# Reshaping a minibinder for a Nocardia vinacea protein

The target was a nuclear transport factor 2 family protein from Nocardia vinacea.

Target sequence: MKSDSKVLDADRARRAAMVGADIGVLEQLLADDLVLVHASARVDTKETLLSAIKSGAVNYLSIDTSDESCRYLGDNVAVLSGVSAVSAEVDGSVLALTNRFVIAWHRTEKGWQAVHWQSTGLRQKPR

Starting minibinder sequence: MPRRPLTRRERRRLRRIARRLIRRLLRRLRRARRRGDLDRMMDIAFDTAVGLASNDDELLKEVMKEVNEAAKGKDPIVNFFVKQFAAFLRL

Folding the sequences together gives this model.
């Protein structure tokens, strides 16, 4: 149970590390062959994502998740899905997006690592 | 891949491209806004972001400068969808 629930702890640590720009923690939690597909279909790798955070090109301000569901496929694969509300400063603009996301996590001897990350933008109406 | 600074001419060209893109986005958003068609405004924002998804980071930086100015317009609904475009593209 506790080792099986560690994916949610890993995802919480990923979100905190992105907001804190903690490259060291992100190096541990992201697989070297990570693929991140943004809502626009723009693709990041581990290297391009970490470079953007390290340089300050993207400064995550908050990342909050809800409606989480985790499906384990044996001992070493977990598929985490949910809704993510992201706020970030990007090149001088504060942007916000709500996504439905899926993150595939793979358990290795180094712990859980995100290997594929997919987002679909939710349509928000202006207030 | 090696990263090197853009020349002044290259940066000026990218800025010109970014300005044309954002002026087009604004025209389309304002047209849909006059019809009260918020779903169409969202589609315009999303489609524009998809069209830029494979472009390099230097063009995207110039686009964000134009977004900053465009989002300061008089119509907060248009401003919202300009920012939604940028969010789809960058987040």
């Amino acid at each position: 149970m506790k080792s099986d629930s560690k994916v949610l702890d890993a995802d919480r640590a990923r979100r905190a590390a992105m907001v804190g720009a903690d490259i060291g923690v992100l190096e541990q939690l992201l697989a070297d062959d990570l693929v991140l597909v943004h809502a626009s279909a723009r693709v990041d790798t581990k290297e391009t994502l970490l470079s953007a955070i390290k340089s300050g090109a993207v400064n995550y301000l908050s990342i909050d998740t809800s409606d989480e569901s985790c499906r384990y496929l044996g001992d070493n694969v977990a598929v985490l899905s949910g809704v993510s509300a992201v706020s970030a400063e990007v090149d001088g603009s504060v942007l916000a997006l709500t996504n439905r996301f899926v993150i595939a996590w793979h358990r290795t001897e180094k712990g859980w690592q995100a290997v594929h990350w997919q987002s679909t933008g939710l349509r928000q109406k202006p207030r | 891949m090696p990263r090197r600074p853009l020349t002044r001419r290259e940066r000026r060209r990218l800025r010109r491209i970014a300005r044309r893109l954002i002026r087009r986005l604004l025209r389309r958003l304002r047209r849909a806004r006059r019809r009260g068609d918020l779903d169409r405004m969202m589609d315009i924002a999303f489609d524009t972001a998809v069209g830029l998804a494979s472009n390099d980071d230097e063009l995207l930086k110039e686009v964000m400068k134009e977004v900053n100015e465009a989002a300061k317009g008089k119509d907060p609904i248009v401003n919202f969808f300009v920012k939604q475009f940028a969010a789809f593209l960058r987040l």

All structures and binding effects described here were computed, not measured.

## Helix 3 and its neighbours

The first mutant carried Leu60Ile, at a helix 3 leucine that only grazed the target's Arg42. Predicted binding showed no real change from the parent, meaning the best design so far, and the mutation was not kept. Ile60 grazed the same arginine, so exchanging similar hydrophobic side chains at this marginal contact probably mattered little.

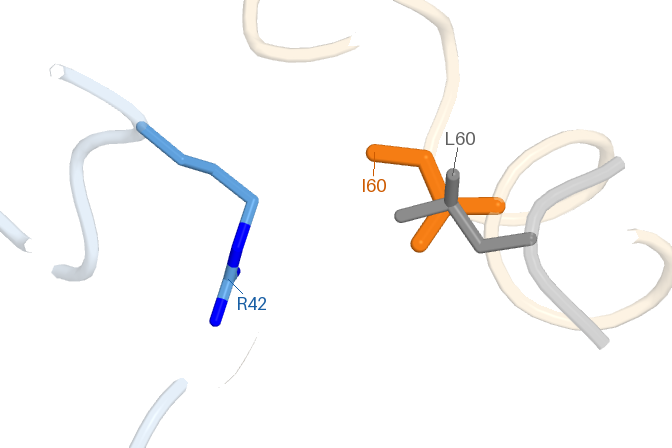
Leu60Ile beside target Arg42, with the old side chain gray, the new one orange and target residues blue. Each close-up shows one of several predicted models, with close polar atoms joined by dashes; the text follows the consensus of the predictions, so the two can differ.

Asp39Glu + Met64His + Asn68Thr replaced an aspartate that brushed target Arg123, a methionine resting on target Asp91 and Leu95, and an asparagine hydrogen-bonded to target Ser93. With the parent as the baseline, predicted affinity fell sharply. The mutant could not be placed reliably on the target, leaving no contacts to interpret. A more polar histidine may suit that leucine poorly, but no single mutation could be blamed.

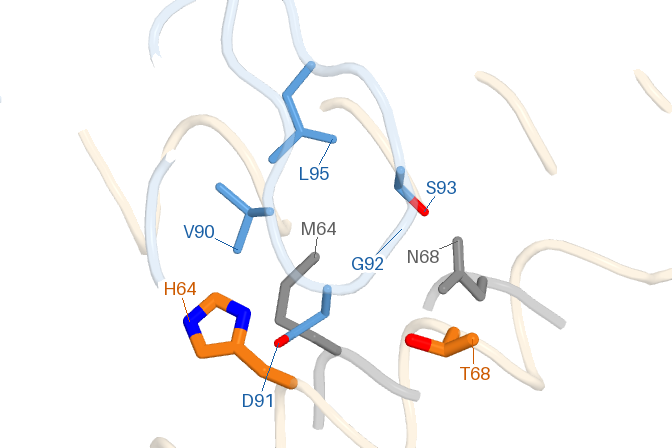
Met64His and Asn68Thr near target Asp91, Ser93 and Leu95.

## Helix 4 and the target's Asp91–Leu97 stretch

In Lys61Met + Ala86Phe + Ala87Glu, the original lysine had skimmed target Asp91, while the alanines lay against target Leu95 and Leu97, respectively. What these mutations did was greatly lower predicted affinity. No dependable binding mode emerged. Alanine lets a helix approach a strand closely, so added bulk or a charge beside those leucines plausibly spoiled the fit.

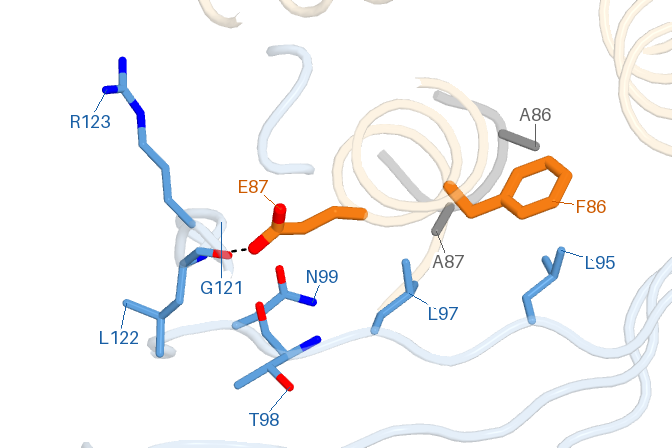
Ala86Phe and Ala87Glu near target Leu95, Leu97 and Asn99.

Asp43Ala + Lys83Tyr + Phe88Asn came next. Binder Asp43 had formed a salt bridge with target Arg123, and binder Lys83 a hydrogen bond to the backbone of target Val94. Binder Phe88 had leaned on target Leu97 while its backbone bonded to target Ser40.

Upon these mutations, the complex was predicted to form less readily. Tyr83 settled against target Leu95, but Ala43 made no lasting contact, and Asn88 retained only part of the backbone bonding to target Ser40. Losing the salt bridge, the aromatic packing or both could explain the decline.

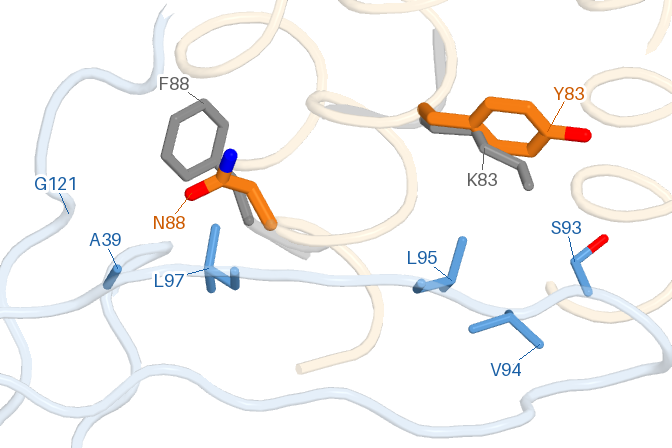
Phe88Asn and Lys83Tyr with target Val94, Leu95 and Leu97.

Asn68Pro, again made on the starting design, removed the amide that bonded to target Ser93. Predicted binding was essentially unchanged from the parent. Pro68 rested on target Asp91, while binder Arg90 lost its salt bridge to that aspartate and met target Val58. The bond to the serine therefore seemed dispensable, or at least replaceable by packing.

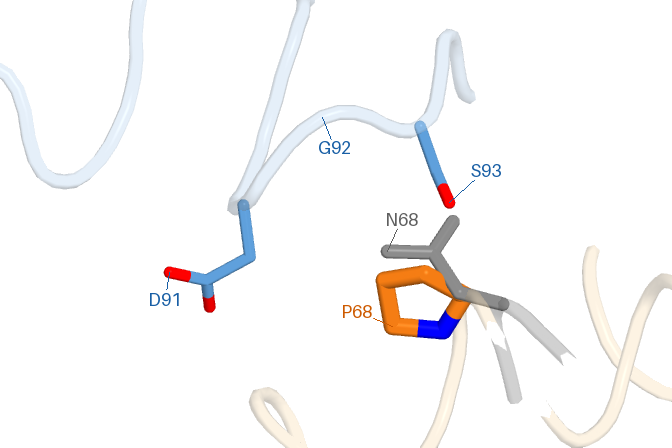
Asn68Pro beside target Asp91, Gly92 and Ser93.

## The aromatic residues of helix 4

Arg3Thr + Val67Ser + Phe80Tyr altered an arginine with no stable target contact, a valine just reaching target Ser93, and a phenylalanine lying along target Gln124, Lys125 and Pro126. Predicted affinity stayed at the parent's baseline, and the mutations were set aside. Tyr80 preserved the packing and added a hydrogen bond to the backbone of target Gln124, while Thr3 and Ser67 made no steady contact. A new hydrogen bond may gain little when it merely replaces bonds to water.

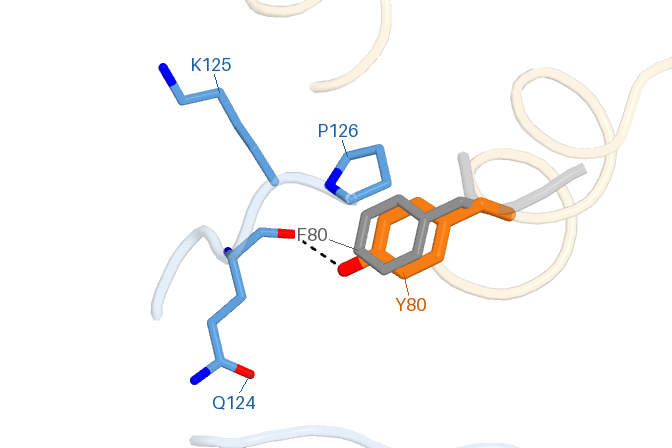
Phe80Tyr alongside target Gln124, Lys125 and Pro126.

Lys61Glu + Phe88Glu + Leu89Phe changed the lysine near target Asp91, the phenylalanine on target Leu97 and Ser40, and a leucine whose backbone bonded to target Arg42. Their effect on the binder was to lower predicted affinity. Phe89 kept its backbone bond, and Glu61 had no stable partner. Glu88, like the earlier asparagine, lost target Leu97 and part of the bonding to target Ser40. This suggested that binder position 88 needs a large nonpolar side chain, although neither mutant tested it alone.

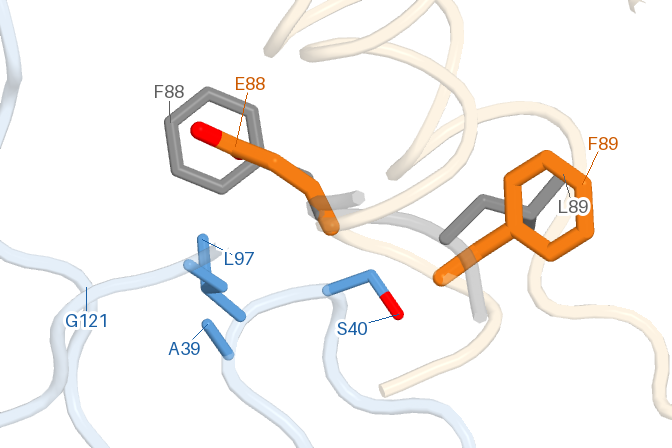
Phe88Glu and Leu89Phe near target Ala39, Ser40 and Leu97.

## Around the target's Ser40 and Arg42

Leu60Asp + Asn68Ser + Arg90Lys revisited the leucine near target Arg42 and the asparagine bonded to target Ser93. Binder Arg90 had touched target Val90 and paired with target Asp91. Its backbone bonded to target Arg42, whose positive charge lay close to its own.

Upon these mutations, the complex was expected to form far less readily. No trustworthy arrangement of the chains was found, so contacts could not explain the loss.

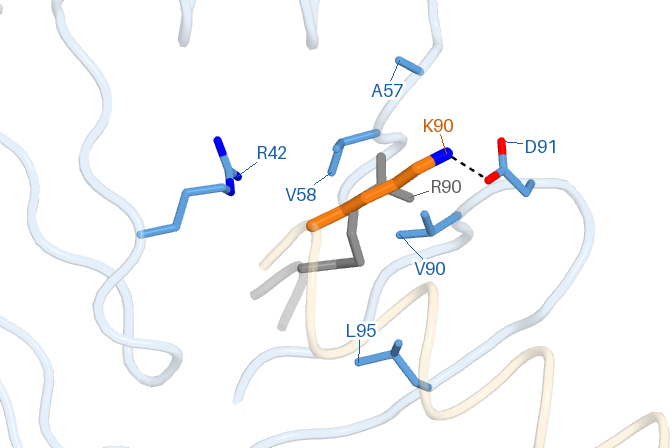
Arg90Lys among target Arg42, Val58, Val90 and Asp91.

Arg90Ile alone replaced that same arginine, with its attraction to target Asp91 and its like charge beside target Arg42. The result was a predicted improvement on the parent, and this mutant became the new parent. The Ile90 backbone bonded to target His38 as well as Arg42. Binder Leu91 also reached target Val86, and the backbone of binder Lys65 bonded to target Asp91. Relief of charge repulsion, with better seating of the chain's end, probably outweighed the lost salt bridge.

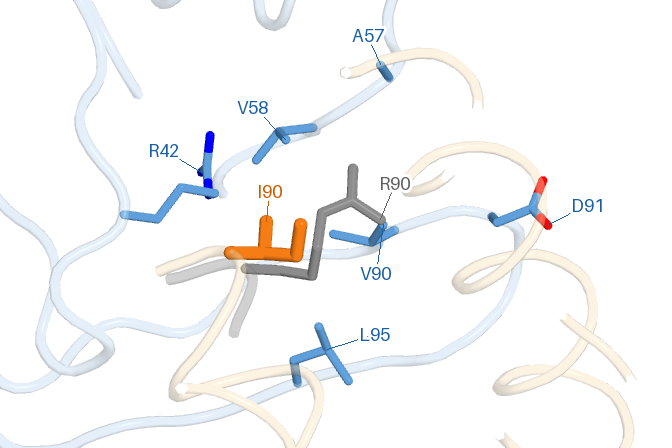
Arg90Ile among target Arg42, Val58, Val90 and Asp91.

Ala49Met, made on the Ile90 parent, enlarged a helix 2 residue that had scarcely met target Ser40. Against that baseline, predicted affinity dropped steeply. Met49 pressed on the serine, but binder Val50 and Ala53 both lost contact with it, and Ala53 also left target Arg42. The longer side chain likely propped helix 2 away from the target, gaining its own contact at its neighbours' expense.

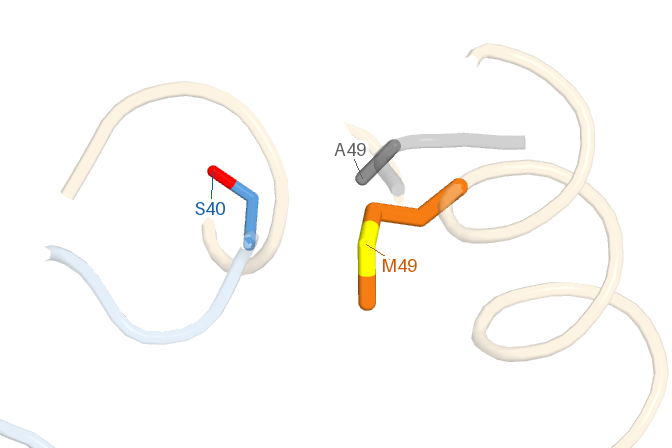
Ala49Met facing target Ser40.

## Helix 4 and the binder's C-terminus

Phe80Asp + Ala87Leu + Phe88Val replaced the ring lying along target Gln124 to Pro126, the alanine on target Leu97, and the phenylalanine engaging both that leucine and target Ser40. What this did was lower predicted affinity severely, and the binder had no convincing placement. Removing aromatic surfaces while crowding a tight alanine site could account for it, though the effects could not be separated.

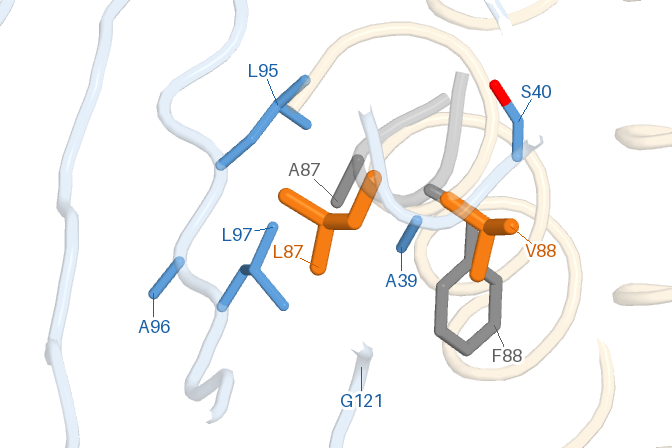
Phe88Val and Ala87Leu near target Ser40, Leu95 and Leu97.

Leu91Ile altered the binder's terminal residue, which had nestled among target Val86, Ala88, Leu95, Ala96 and Leu97 and bonded through its backbone to target His38. Upon this mutation, the modelled complex formed about as readily, so the parent kept leucine. Ile91 lost target Ala88 and His38 but held the rest, and binder Leu89 gained packing against target Arg42. A similarly sized hydrophobic side chain apparently sufficed.

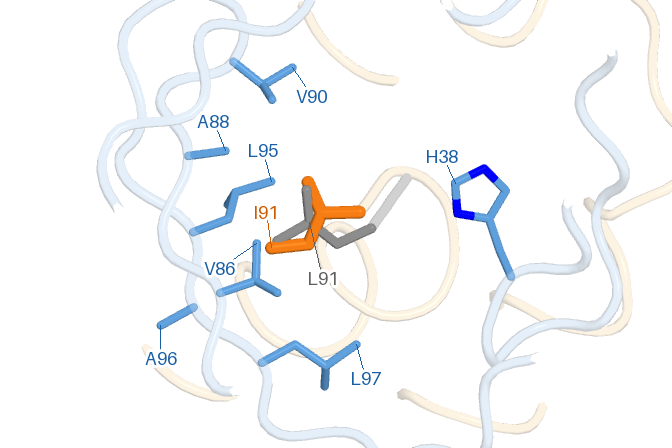
Leu91Ile with target His38, Val86, Ala88, Leu95 and Leu97.

Leu91Lys put a charged side chain in place of the same leucine on that nonpolar patch. This was a large predicted regression from the parent, with no reliable bound structure. The likely cause was the cost of stripping water from lysine's amino group in hydrophobic surroundings.

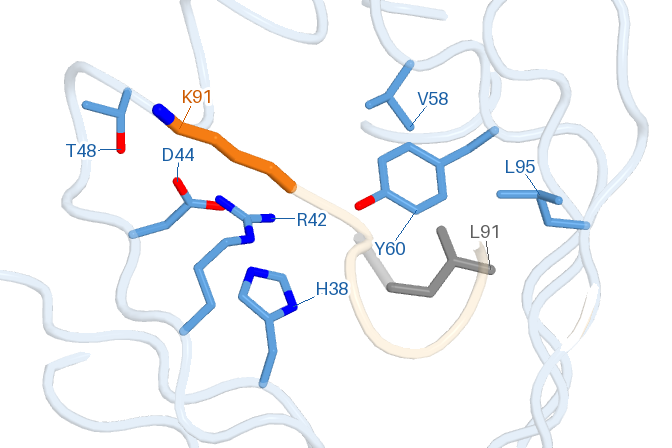
Leu91Lys, laid onto the parent's pose, with target His38, Arg42, Tyr60 and Leu95.

Gly51Ala + Phe81Tyr + Leu91Phe changed that leucine again, together with a glycine lacking steady target contact and a phenylalanine resting on target Pro126. With the parent as the baseline, predicted affinity rose, and all three mutations joined Ile90 in the new parent.

Phe91 kept the leucine's partners, extended to target Tyr60 and Ser87, and added backbone hydrogen bonds to target Asn99 and Ser119. Target Arg42 lost its bond to binder Ile90 but gained a salt bridge with binder Asp57 and packing from binder Leu60. Ala51 and Tyr81 made no new contacts. Fuller coverage of the patch by the ring was the likeliest explanation, but it was not isolated, and alanine may also have steadied helix 2.

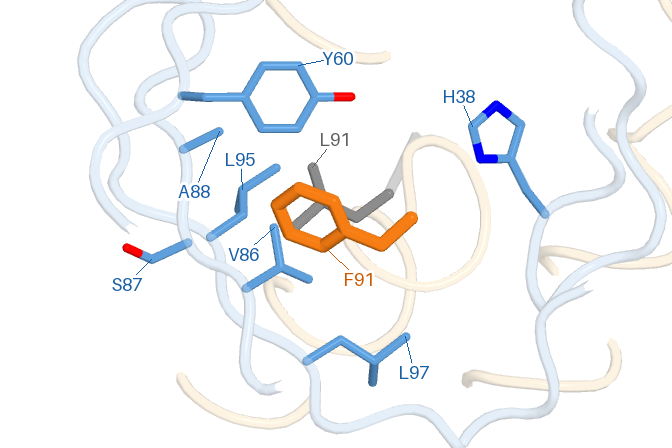
Leu91Phe among target His38, Tyr60, Val86, Leu95 and Leu97.

## Helix 2 and the ends of the chain

Met42Phe + Ala53Arg + Lys83Arg replaced a methionine on target Arg123 and Gln124, an alanine on target Ser40 and Arg42, and a lysine that now lay on target Leu95. Their combined effect was to lower predicted affinity. Phe42 held only target Arg123, Arg53 shifted to target Ala41 and Arg42, and Arg83 stayed on the leucine. Binder Asp39 gained a salt bridge to target Arg123, but binder Asp57 lost its own to target Arg42. Returning a positive charge to the vicinity of target Arg42 may have done the harm.

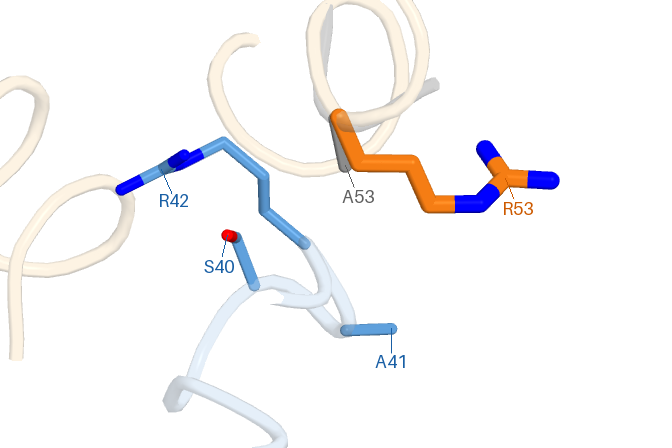
Ala53Arg beside target Ser40, Ala41 and Arg42.

Pro2Arg changed a proline near the binder's N-terminus that had no persistent contact with the target. Upon this mutation, the complex was predicted to form as readily as before, and the parent was retained. Arg2 found no partner either, presumably because it lay too far from the interface.

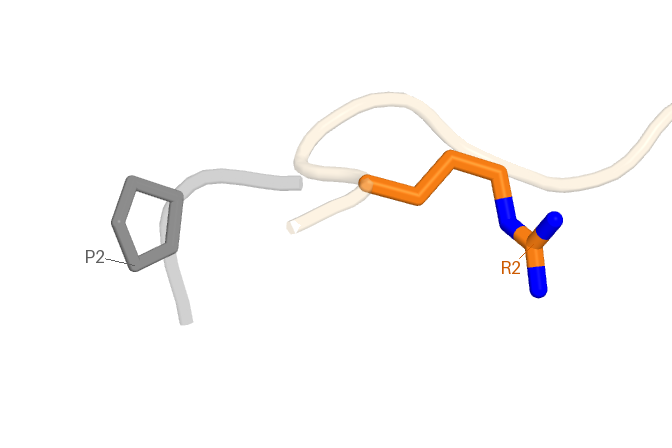
Pro2Arg, with the parent laid onto the mutant's pose and no target residue close enough to draw.

Ala53Arg + Lys83Arg + Phe91Ile again replaced the alanine on target Ser40 and Arg42 and the lysine on target Leu95, this time along with the terminal ring on the hydrophobic patch. Predicted binding showed a large regression from the parent. The arginines packed as they had before, and binder Asp57 again lost its salt bridge. Ile91 gave up target Tyr60, Ser87 and Ala88, as well as the bonds to target His38, Asn99 and Ser119. The steeper fall pointed to the value of Phe91, although the earlier mutant with these arginines had also carried Met42Phe.

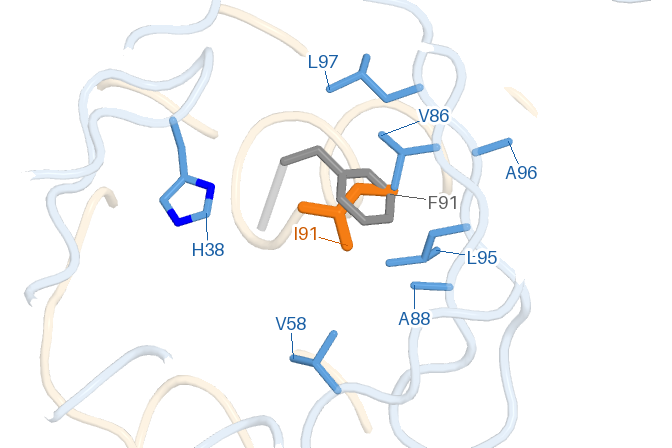
Phe91Ile with target His38, Val86, Ala88, Leu95 and Leu97.

## The interface as a whole

The best design was Gly51Ala + Phe81Tyr + Arg90Ile + Leu91Phe. It had a confidently modelled interface and was predicted to bind better than the starting design.

Final sequence: MPRRPLTRRERRRLRRIARRLIRRLLRRLRRARRRGDLDRMMDIAFDTAVALASNDDELLKEVMKEVNEAAKGKDPIVNFYVKQFAAFLIF

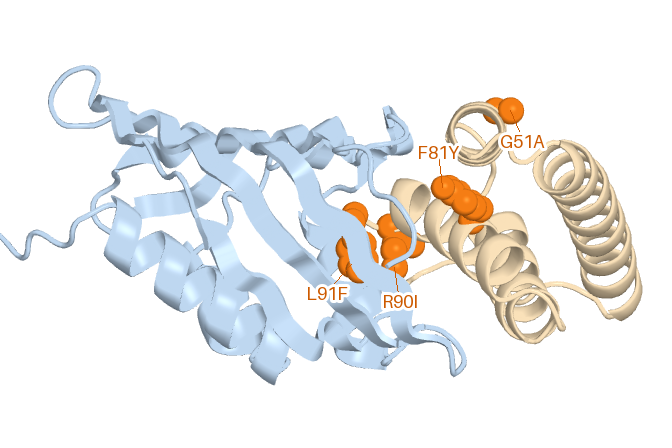
The final complex, with the target pale blue, the binder pale orange and the side chains that differ from the start as orange spheres.

The predictions favored a hydrophobic residue at binder position 91, against the target's Val86, Leu95 and Leu97. Leucine and isoleucine were comparable, the best design's phenylalanine also reached target Tyr60, and lysine was strongly disfavored. Along helix 4, they favored aromatic rings at positions 80 and 81 beside target Pro126, alanines at 86 and 87, and phenylalanine at 88, though this evidence came only from combined mutations.

Near target Ser40 and Arg42, the predictions favored small side chains at binder positions 49 and 53 and an uncharged isoleucine at 90. The best design also paired its Asp43 and Asp57 with target Arg123 and Arg42, respectively. The changes to avoid appeared to be bulk where the helices lay closest to the target, positive charge near target Arg42, and polar or charged groups against the target's hydrophobic strands.